Side-chain replacements in a minibinder against a notothenioid C-type lectin domain-containing protein

The target was a C-type lectin domain-containing protein from Notothenioidei.

Target sequence: MTTNWNELNVSRAQWSIDSYCLGNDDKKCQPCQKGWLLTEPSCYAYNNVQPPNRKTWEEAQEDCSGKNSDLAVAHNSEEKEAINTNSFGYRGFWIGLRVEDGEWKWVDGSDLTDSSWIAAPDPVDGRCAVFYKGKWVSMRCGEKRQWICQKKALSV

Starting binder sequence: NSEFEIFVRIFANKLSDQELLAFVLVLIKQYLKLQKEKKKKKGKEAKKIEKILKKIWKILKIIRSVVKKRLKKKKKKKKH

Predicted structure:
Amino acid sequence: MTTNWNELNVSRAQWSIDSYCLGNDDKKCQPCQKGWLLTEPSCYAYNNVQPPNRKTWEEAQEDCSGKNSDLAVAHNSEEKEAINTNSFGYRGFWIGLRVEDGEWKWVDGSDLTDSSWIAAPDPVDGRCAVFYKGKWVSMRCGEKRQWICQKKALSV
Amino acid sequence: NSEFEIFVRIFANKLSDQELLAFVLVLIKQYLKLQKEKKKKKGKEAKKIEKILKKIWKILKIIRSVVKKRLKKKKKKKKH
């Protein structure tokens, strides 16, 4: 019997309507779920939390994963500007870039394409990137900071 | 219009759970596509698209009611 499979489909239908269509006062659907900001083609959650709720890089990526997303990535200048569009960088935000095996790597597994974007010293294991006012800075991954989640906007 | 709403509810109730999910996703994506197209139009053409958007939104709201009812029924079947 596959009753659990059918319940998952009905729950997903409810979640989709609630997340994309019932979160606004104008009786409209939007390409980003409630609480996320659109900068096409992505939706961004700017987790501008108070100090007790700030997270290490790994905790922040786990939070994003629980929301079917990742820490924000940027493979070109347009994507880099998209991250900056709605950011307010008091203390900087974790983004999805860290040192793995002596190289800067995005959470999606790709390499950093333009090393001039980061003002940090040589890549050292245990370092993660913070997005601060359009600049990337190398910080220890264990520091607690605000973070940015990113997922693709719902589009056709 | 209550006749439109009754028809949509009857139609949605006949769909399987998988068909209902697929229909919801198609409707939301179509809504967003038309919303983009509306921004490119003016006057009467934009108003025609807006009318369609409002209908899609109403359909989604009715489907949410159908979905909520199905979830209640599934809970009752498991409790005994």
């Amino acid at each position: 019997m596959t009753t659990n499979w059918n319940e998952l489909n009905v729950s997903r239908a409810q979640w989709s309507i609630d997340s994309y269509c019932l979160g606004n006062d104008d009786k409209k659907c939007q390409p980003c779920q409630k609480g996320w900001l659109l900068t096409e083609p992505s939706c961004y959650a700017y987790n501008n939390v108070q100090p007790p709720n700030r997270k290490t890089w790994e905790e922040a990526q786990e939070d994003c994963s629980g929301k079917n997303s990742d820490l924000a990535v940027a493979h070109n200048s347009e994507e880099k500007e998209a991250i900056n569009t709605n950011s307010f960088g008091y203390r900087g935000f974790w983004i999805g870039l860290r040192v793995e095996d002596g190289e800067w790597k995005w959470v999606d597994g790709s390499d950093l394409t333009d090393s001039s974007w980061i003002a940090a010293p040589d890549p050292v294991d245990g370092r993660c990137a913070v997005f601060y006012k359009g600049k990337w800075v190398s910080m220890r991954c264990g520091e607690k900071r605000q973070w940015i989640c990113q997922k693709k906007a719902l589009s056709v | 219009n209550s006749e439109f709403e009754i028809f949509v509810r009857i139609f949605a109730n006949k769909l399987s759970d998988q068909e209902l999910l697929a229909f919801v996703l198609v409707l939301i994506k179509q809504y967003l596509k038309l919303q983009k197209e509306k921004k490119k139009k003016k006057g009467k053409e934009a108003k025609k698209i807006e009318k369609i958007l409002k209908k899609i939104w109403k359909i989604l709201k009715i489907i949410r009611s159908v979905v909520k009812k199905r979830l209640k029924k599934k809970k009752k079947k498991k409790k005994h």

Nothing here was measured; all structures and outcomes were computed predictions.

Mutant 1 changed the starting binder, the initial baseline, by Asp17 to Leu, Gln35 to Leu, Lys36 to Asn and Trp57 to Glu. Its predicted binding strength shrank sharply, and it could not be placed reliably on the target. Binder Trp57, in helix 3, had rested against target Leu22, Lys27 and Lys28, while Asp17, Gln35 and Lys36 in helix 2 had engaged target Val10, Cys29 and Glu40, respectively. Losing the aromatic ring may have contributed.

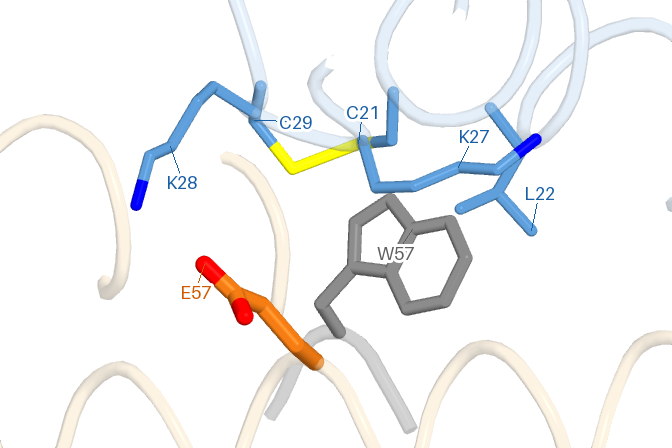
Trp57 to Glu, with the old side chain gray, the new one orange and target residues, including Leu22, Lys27 and Lys28, blue. The close-ups each come from a single predicted structure, whose polar contacts are dashed; the text goes by what most predictions agree on, which may be fewer bonds.

In mutant 2, introducing Gln18 to Asn into helix 2 left the predicted affinity about unchanged. The glutamine had only grazed target Asn9, whereas the asparagine hydrogen-bonded to it; elsewhere, binder Lys29 lost contact with target Leu154. The replacement was not kept.

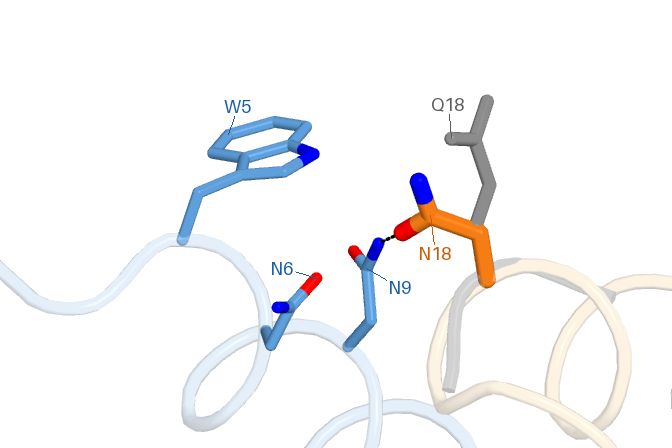
Gln18 to Asn, with target Trp5, Asn6 and Asn9.

With Asp17 to Lys, Ile28 to Ser, Lys33 to Met and Gln35 to Lys, all in helix 2, mutant 3 was expected to bind far less strongly than the baseline. No dependable complex emerged. Binder Ile28 had lain against target Ser16, Cys21 and Leu154, and a small polar serine probably filled that space poorly, although the other replacements also altered contacting residues.

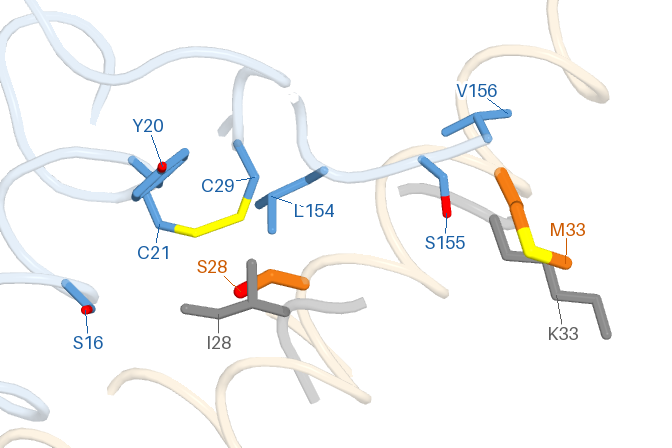
Ile28 to Ser and Lys33 to Met, with target Ser16, Cys21, Leu154 and Val156.

Following Lys36 to Arg in helix 2, mutant 4 was predicted to bind about as strongly as before. The lysine had formed a salt bridge with target Glu40, while the arginine found no lasting partner, suggesting that this bridge contributed little. The baseline stood.

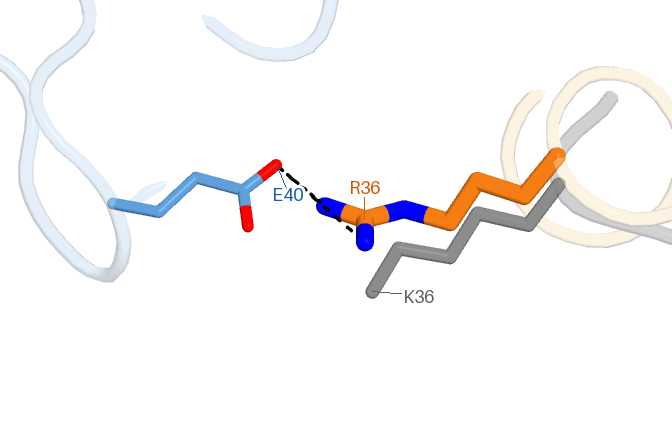
Lys36 to Arg, with target Glu40.

Mutant 5, Leu21 to Asp in helix 2, was predicted to bind better and became the baseline. The leucine had touched target Asn9, Arg12 and Ala13; the aspartate stayed against Arg12 and hydrogen-bonded to the Ala13 backbone. An acidic group plausibly suited this polar, positively charged patch better than a hydrocarbon. Among other adjustments, binder Leu60 gained contact with target Ile17, and binder Asp17 left target Val10.

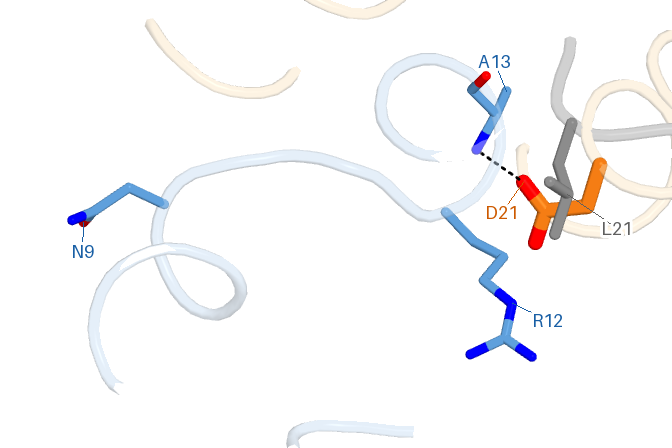
Leu21 to Asp, with target Asn9, Arg12 and Ala13.

For mutant 6, carrying Tyr31 to Trp, Leu60 to Ala, Arg64 to Ser and Lys68 to Leu, computed binding strength fell steeply, leaving the binding mode uncertain. In binder helix 3, Leu60 and Arg64 had covered target Ile17, and Arg64 had formed a salt bridge with target Asp18. Shortening both probably sacrificed packing and charge pairing, though the larger ring at binder position 31, previously beside target Lys28 and Cys29, could also have interfered.

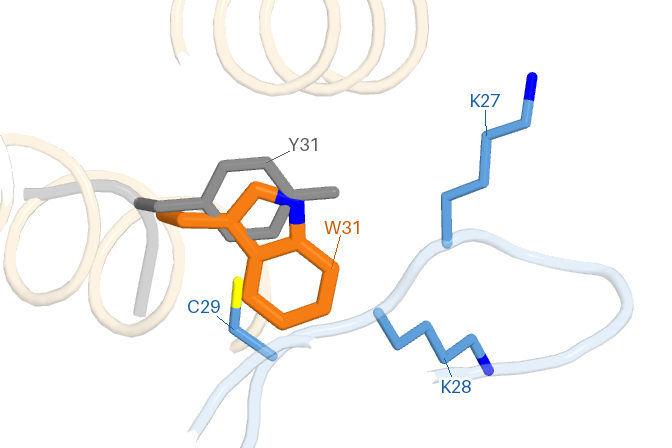
Tyr31 to Trp, with target Lys27, Lys28 and Cys29.

Introducing Asp21 to Trp, Ile28 to Phe, Trp57 to Gln and Lys75 to Gln in mutant 7 greatly decreased the predicted affinity. Without a reliable complex, the cause could only be inferred. Bulky rings replaced the aspartate beside target Arg12 and the isoleucine against target Ser16, Tyr20 and Cys21, possibly crowding both sites, while binder position 57 lost its aromatic surface.

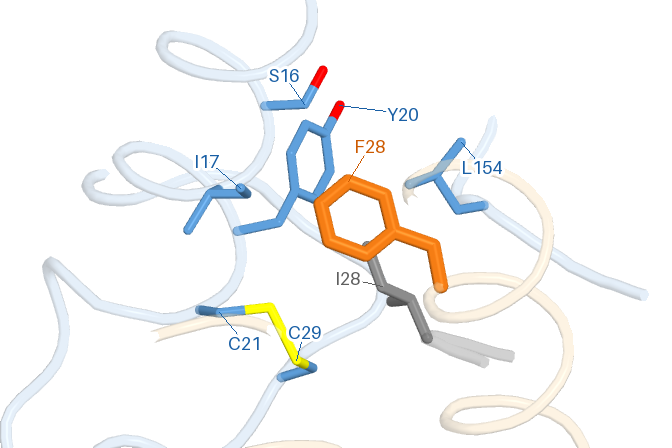
Ile28 to Phe, with target Ser16, Tyr20 and Cys21.

Edited by Asp17 to Ser at the start of helix 2, mutant 8 was expected to bind about as strongly as the baseline. Neither side chain held a consistent contact with the target, which fitted the neutral result. The baseline was retained.

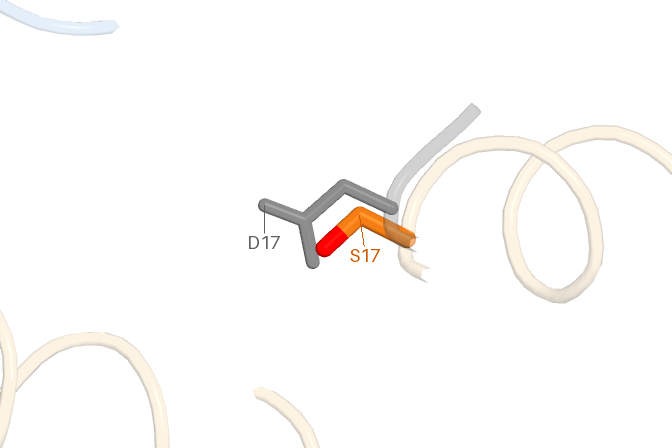
Asp17 to Ser, with no target residue near enough to be drawn.

Following Asp17 to Ser, Leu25 to Met, Leu32 to Ile and Trp57 to Tyr, mutant 9 was predicted to bind more strongly, and all four replacements entered the baseline. Binder Met25 reached target Leu154, where the leucine had only brushed target Ser16. Binder Ile32 gave up Leu154 but kept target Cys29, Gln30 and Pro31. Binder Tyr57 preserved aromatic packing against target Cys21, Lys27 and Lys28 and added a hydrogen bond to the Cys21 backbone. The longer methionine and the tyrosine hydroxyl were plausible contributors, but neither was tested alone.

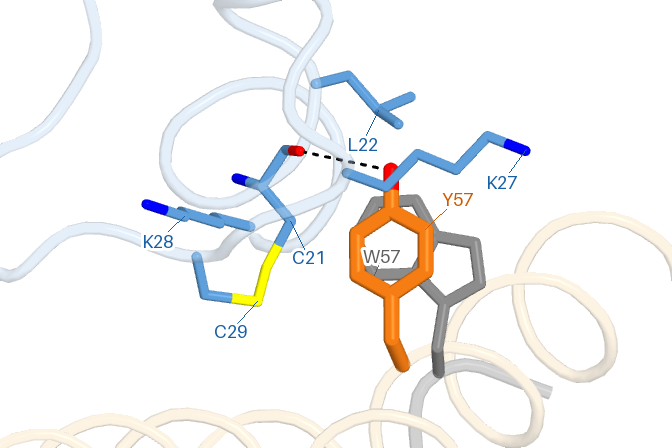
Trp57 to Tyr, with target Cys21, Leu22, Lys27 and Lys28.

Mutant 10 combined Gln18 to Lys, Val26 to Phe, Arg70 to Ala and Lys74 to Met; it was predicted to bind better and was kept as the baseline. None of the old side chains had held the target steadily. In binder helix 3, Ala70 and Met74 now met target Trp5, and Met74 also touched target Glu7. The backbone of binder Leu15 hydrogen-bonded to Trp5, and binder Ser17 to the target Asn6 backbone. Exchanging long charged residues for nonpolar ones may have made a seat for the tryptophan ring. Binder Lys18 and Phe26 made little or no contact, but their effects were not separated.

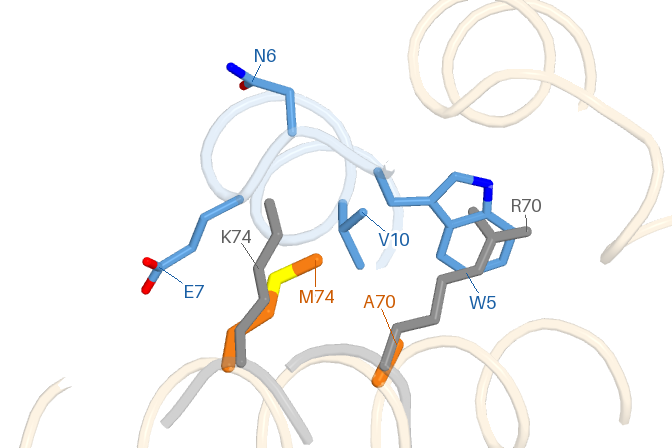
Lys74 to Met and Arg70 to Ala, with the old binder laid onto the new pose beside target Trp5, Asn6, Glu7 and Val10.

For mutant 11, Ile32 to Met in helix 2, predicted binding strength shrank. The methionine kept target Cys29, Gln30 and Pro31 and added Leu154, but binder Lys29, Lys33 and Lys36 parted from target Ser155, Val156 and Glu40, respectively. The compact isoleucine may have let this stretch of helix sit better.

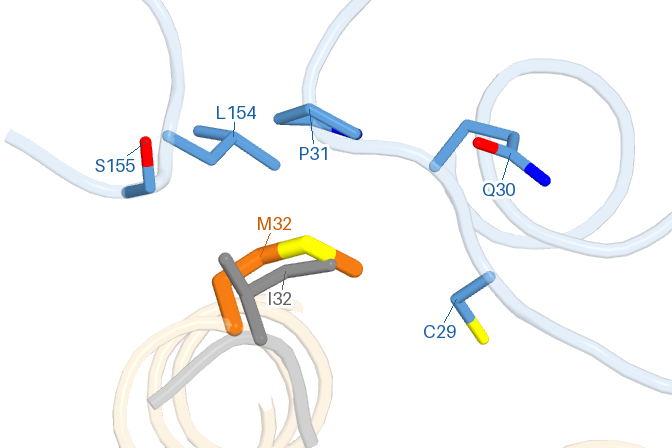
Ile32 to Met, with target Cys29, Gln30, Pro31 and Leu154.

Introducing Leu15 to Asp, Lys29 to Asp, Lys61 to Gly and Leu71 to Gln in mutant 12 decreased the modelled affinity. Binder loop position 15 lost its backbone bond to target Trp5, and binder Gln71 touched only target Val10, where the leucine had also covered Ser11 and Gln14. New hydrogen bonds between binder Asp29 and target Ser155 apparently did not compensate, and the glycine may have loosened helix 3.

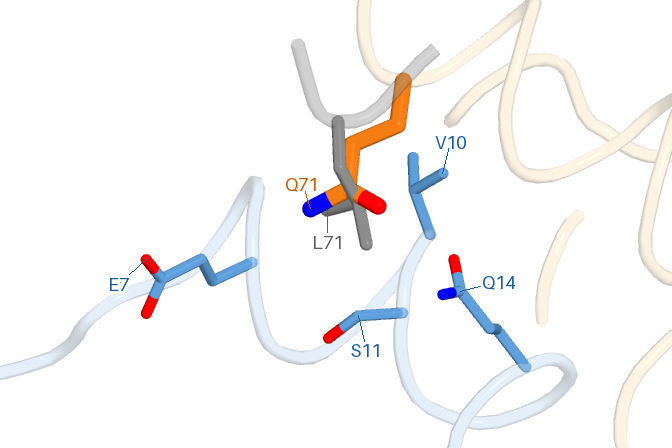
Leu71 to Gln, with target Val10, Ser11 and Gln14.

With Leu15 to Lys, Ile28 to Leu, Tyr57 to Phe and Leu60 to Glu, mutant 13 was expected to bind far less strongly, and its position on the target was unresolved. Binder Glu60 put a charge where leucine had met the nonpolar target Ile17, and binder Phe57 lacked the hydroxyl likely to have bonded to the target Cys21 backbone. Either could have been costly, as could the accompanying replacements.

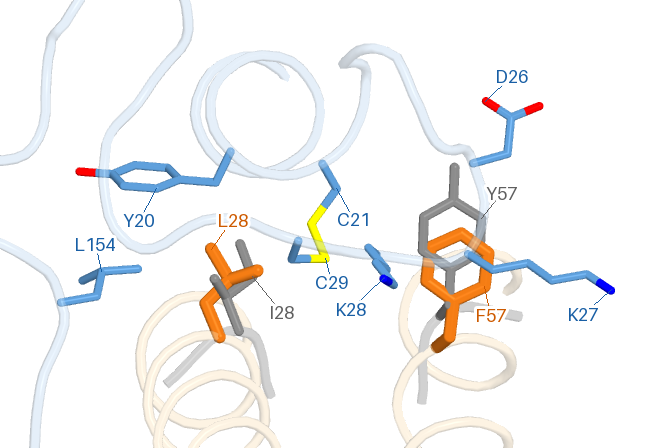
Ile28 to Leu and Tyr57 to Phe, with target Tyr20, Cys21, Lys27 and Lys28.

Following Ser16 to Ile, Glu19 to Tyr, Gln30 to Pro and Arg64 to Pro, mutant 14 was predicted to bind much more weakly. Binder Pro64 retained target Gln14 and Ile17 but lost the arginine's contact with Leu22 and its salt bridge with Asp18. The binder shifted, breaking its hydrogen bonds to target Trp5 and Asn6. Proline lacks the backbone amide hydrogen that helices rely on, so both contacting helices may have been distorted.

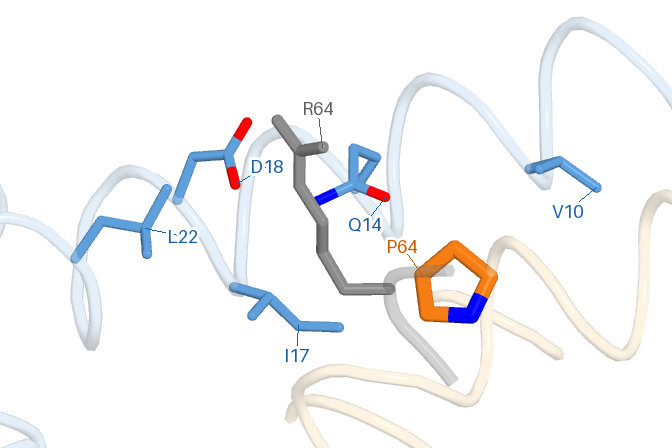
Arg64 to Pro, with target Gln14, Ile17, Asp18 and Leu22.

Mutant 15, Ser16 to Phe in the loop before helix 2, was predicted to bind worse and was dropped. The phenylalanine lay against target Trp5, which the serine had scarcely reached. However, binder Leu15 and Ser17 lost their contacts with Trp5, and Ser17 its bond to target Asn6. The added ring seemed to displace a more favorable arrangement.

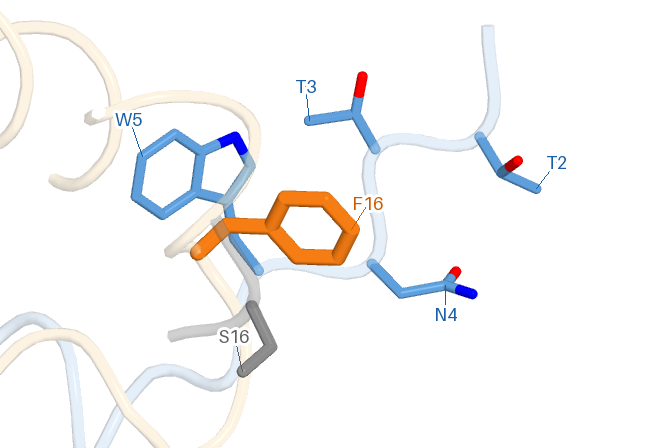
Ser16 to Phe, with target Thr2, Thr3, Asn4 and Trp5.

For mutant 16, bearing Ser17 to Asp, Lys29 to Arg, Tyr57 to Trp and Val67 to Pro, computed binding strength declined. The binder moved on the target, and its Asp17 traded the serine's contacts with target Trp5, Asn6 and Asn9 for a bond to the Arg12 backbone. Binder Trp57 lacked the hydrogen bond to target Cys21, and Pro67 in helix 3 lost the valine's contacts with target Val10 and Gln14. Any of these losses could have mattered.

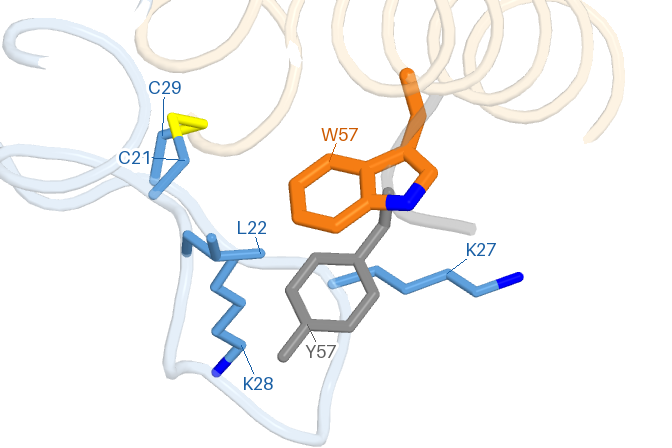
Tyr57 to Trp, with target Cys21, Lys27 and Lys28.

Introducing Ser17 to Gln, Ile32 to His, Leu60 to Met and Arg64 to Lys in mutant 17 greatly lowered the predicted affinity. Binder Met60 still met target Ile17, while binder Lys64 left Ile17 but kept the bridge to target Asp18. Binder Gln17 lost the serine's hydrogen bonds, and binder His32 exchanged packing against target Cys29 and Gln30 for a bond to Glu40. Several disturbances to the fit probably added up.

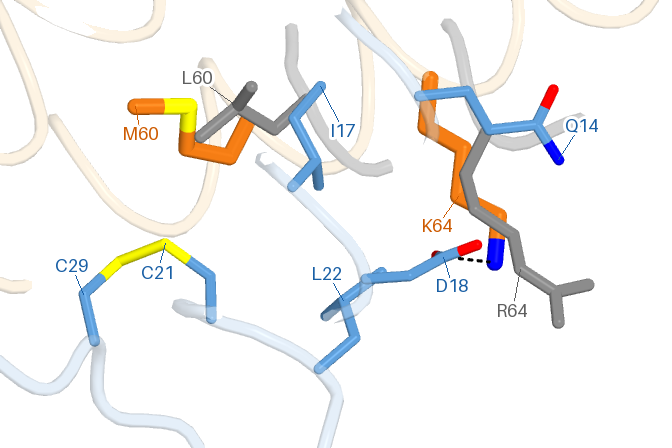
Arg64 to Lys and Leu60 to Met, with target Gln14, Ile17, Asp18 and Leu22.

Edited by Lys75 to Arg in helix 3, mutant 18 was expected to bind about as strongly as the baseline. The lysine had only skimmed target Glu7; the arginine formed a salt bridge with it and a hydrogen bond to target Ser11. These added contacts did not explain the neutral outcome, and the replacement was not adopted.

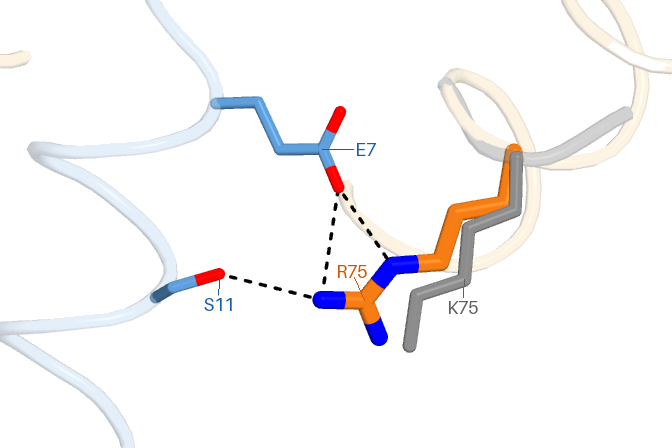
Lys75 to Arg, with target Glu7 and Ser11.

Following Leu15 to Trp, Met25 to Tyr, Gln35 to Ile and Tyr57 to Glu, mutant 19 was predicted to bind more weakly. Binder Trp15 and Tyr25 preserved the earlier contacts, but binder Ile35 lost the glutamine's bond to the target Cys29 backbone. Binder Glu57 gave up target Cys21 and Lys28 and sat near target Asp26, where like charges probably repelled despite the neighboring lysines.

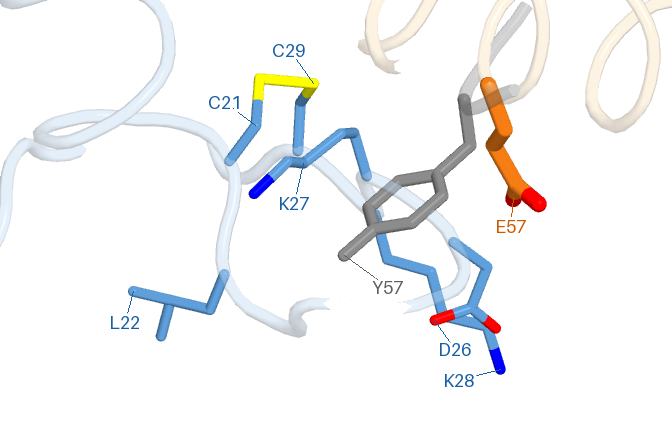
Tyr57 to Glu, with target Cys21, Asp26, Lys27 and Lys28.

The best design overall was mutant 10, predicted to bind far better than the starting binder through a confidently modelled interface. It carried Asp17 to Ser, Gln18 to Lys, Leu21 to Asp, Leu25 to Met, Val26 to Phe, Leu32 to Ile, Trp57 to Tyr, Arg70 to Ala and Lys74 to Met.

Final binder sequence: NSEFEIFVRIFANKLSSKELDAFVMFLIKQYIKLQKEKKKKKGKEAKKIEKILKKIYKILKIIRSVVKKALKKMKKKKKH

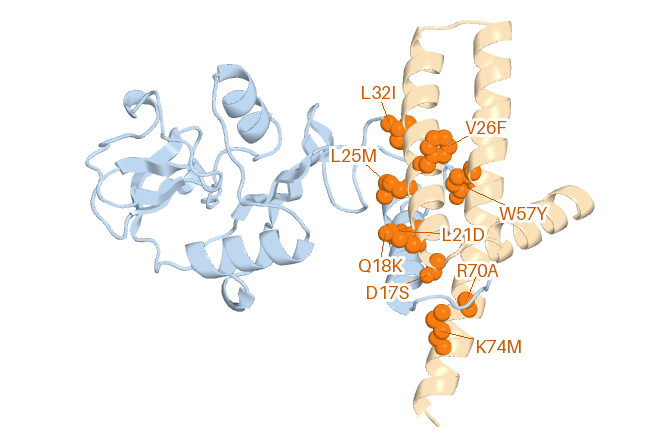
The final complex, with the target pale blue, the binder pale orange and side chains that differ from the start as orange spheres.

Taken together, the predictions favored an interface carried by binder helices 2 and 3. At its center, aliphatic binder residues Val24, Leu60 and Ile63 covered target Ile17, binder Ile28 fitted against target Ser16, Tyr20 and Cys21, and binder Arg64 combined packing with a salt bridge to target Asp18. Every mutant altering binder position 28, 60 or 64 was predicted to be far worse, although each carried other replacements. Aspartate at binder position 21, which formed a salt bridge with target Arg12 in the final model, was the only improvement isolated by a single replacement.

On one flank, the predictions favored a hydroxyl-bearing aromatic at binder position 57, isoleucine over methionine at 32, and methionine at 25 to reach target Leu154. On the other, they favored nonpolar binder residues at 67 and 71 over target Val10 and Gln14, and a seat for target Trp5 made from the binder's Leu15 backbone, small polar Ser17 and nonpolar Leu20, Val66, Ala70 and Met74. Most of these preferences were inferred from contacts or grouped replacements. On similar evidence, the predictions disfavored prolines in the contacting helices and acidic residues at binder positions 57 and 60. Single replacements showed that added contacts, such as those of binder Phe16 or Met32, could lower predicted affinity when neighboring contacts were lost.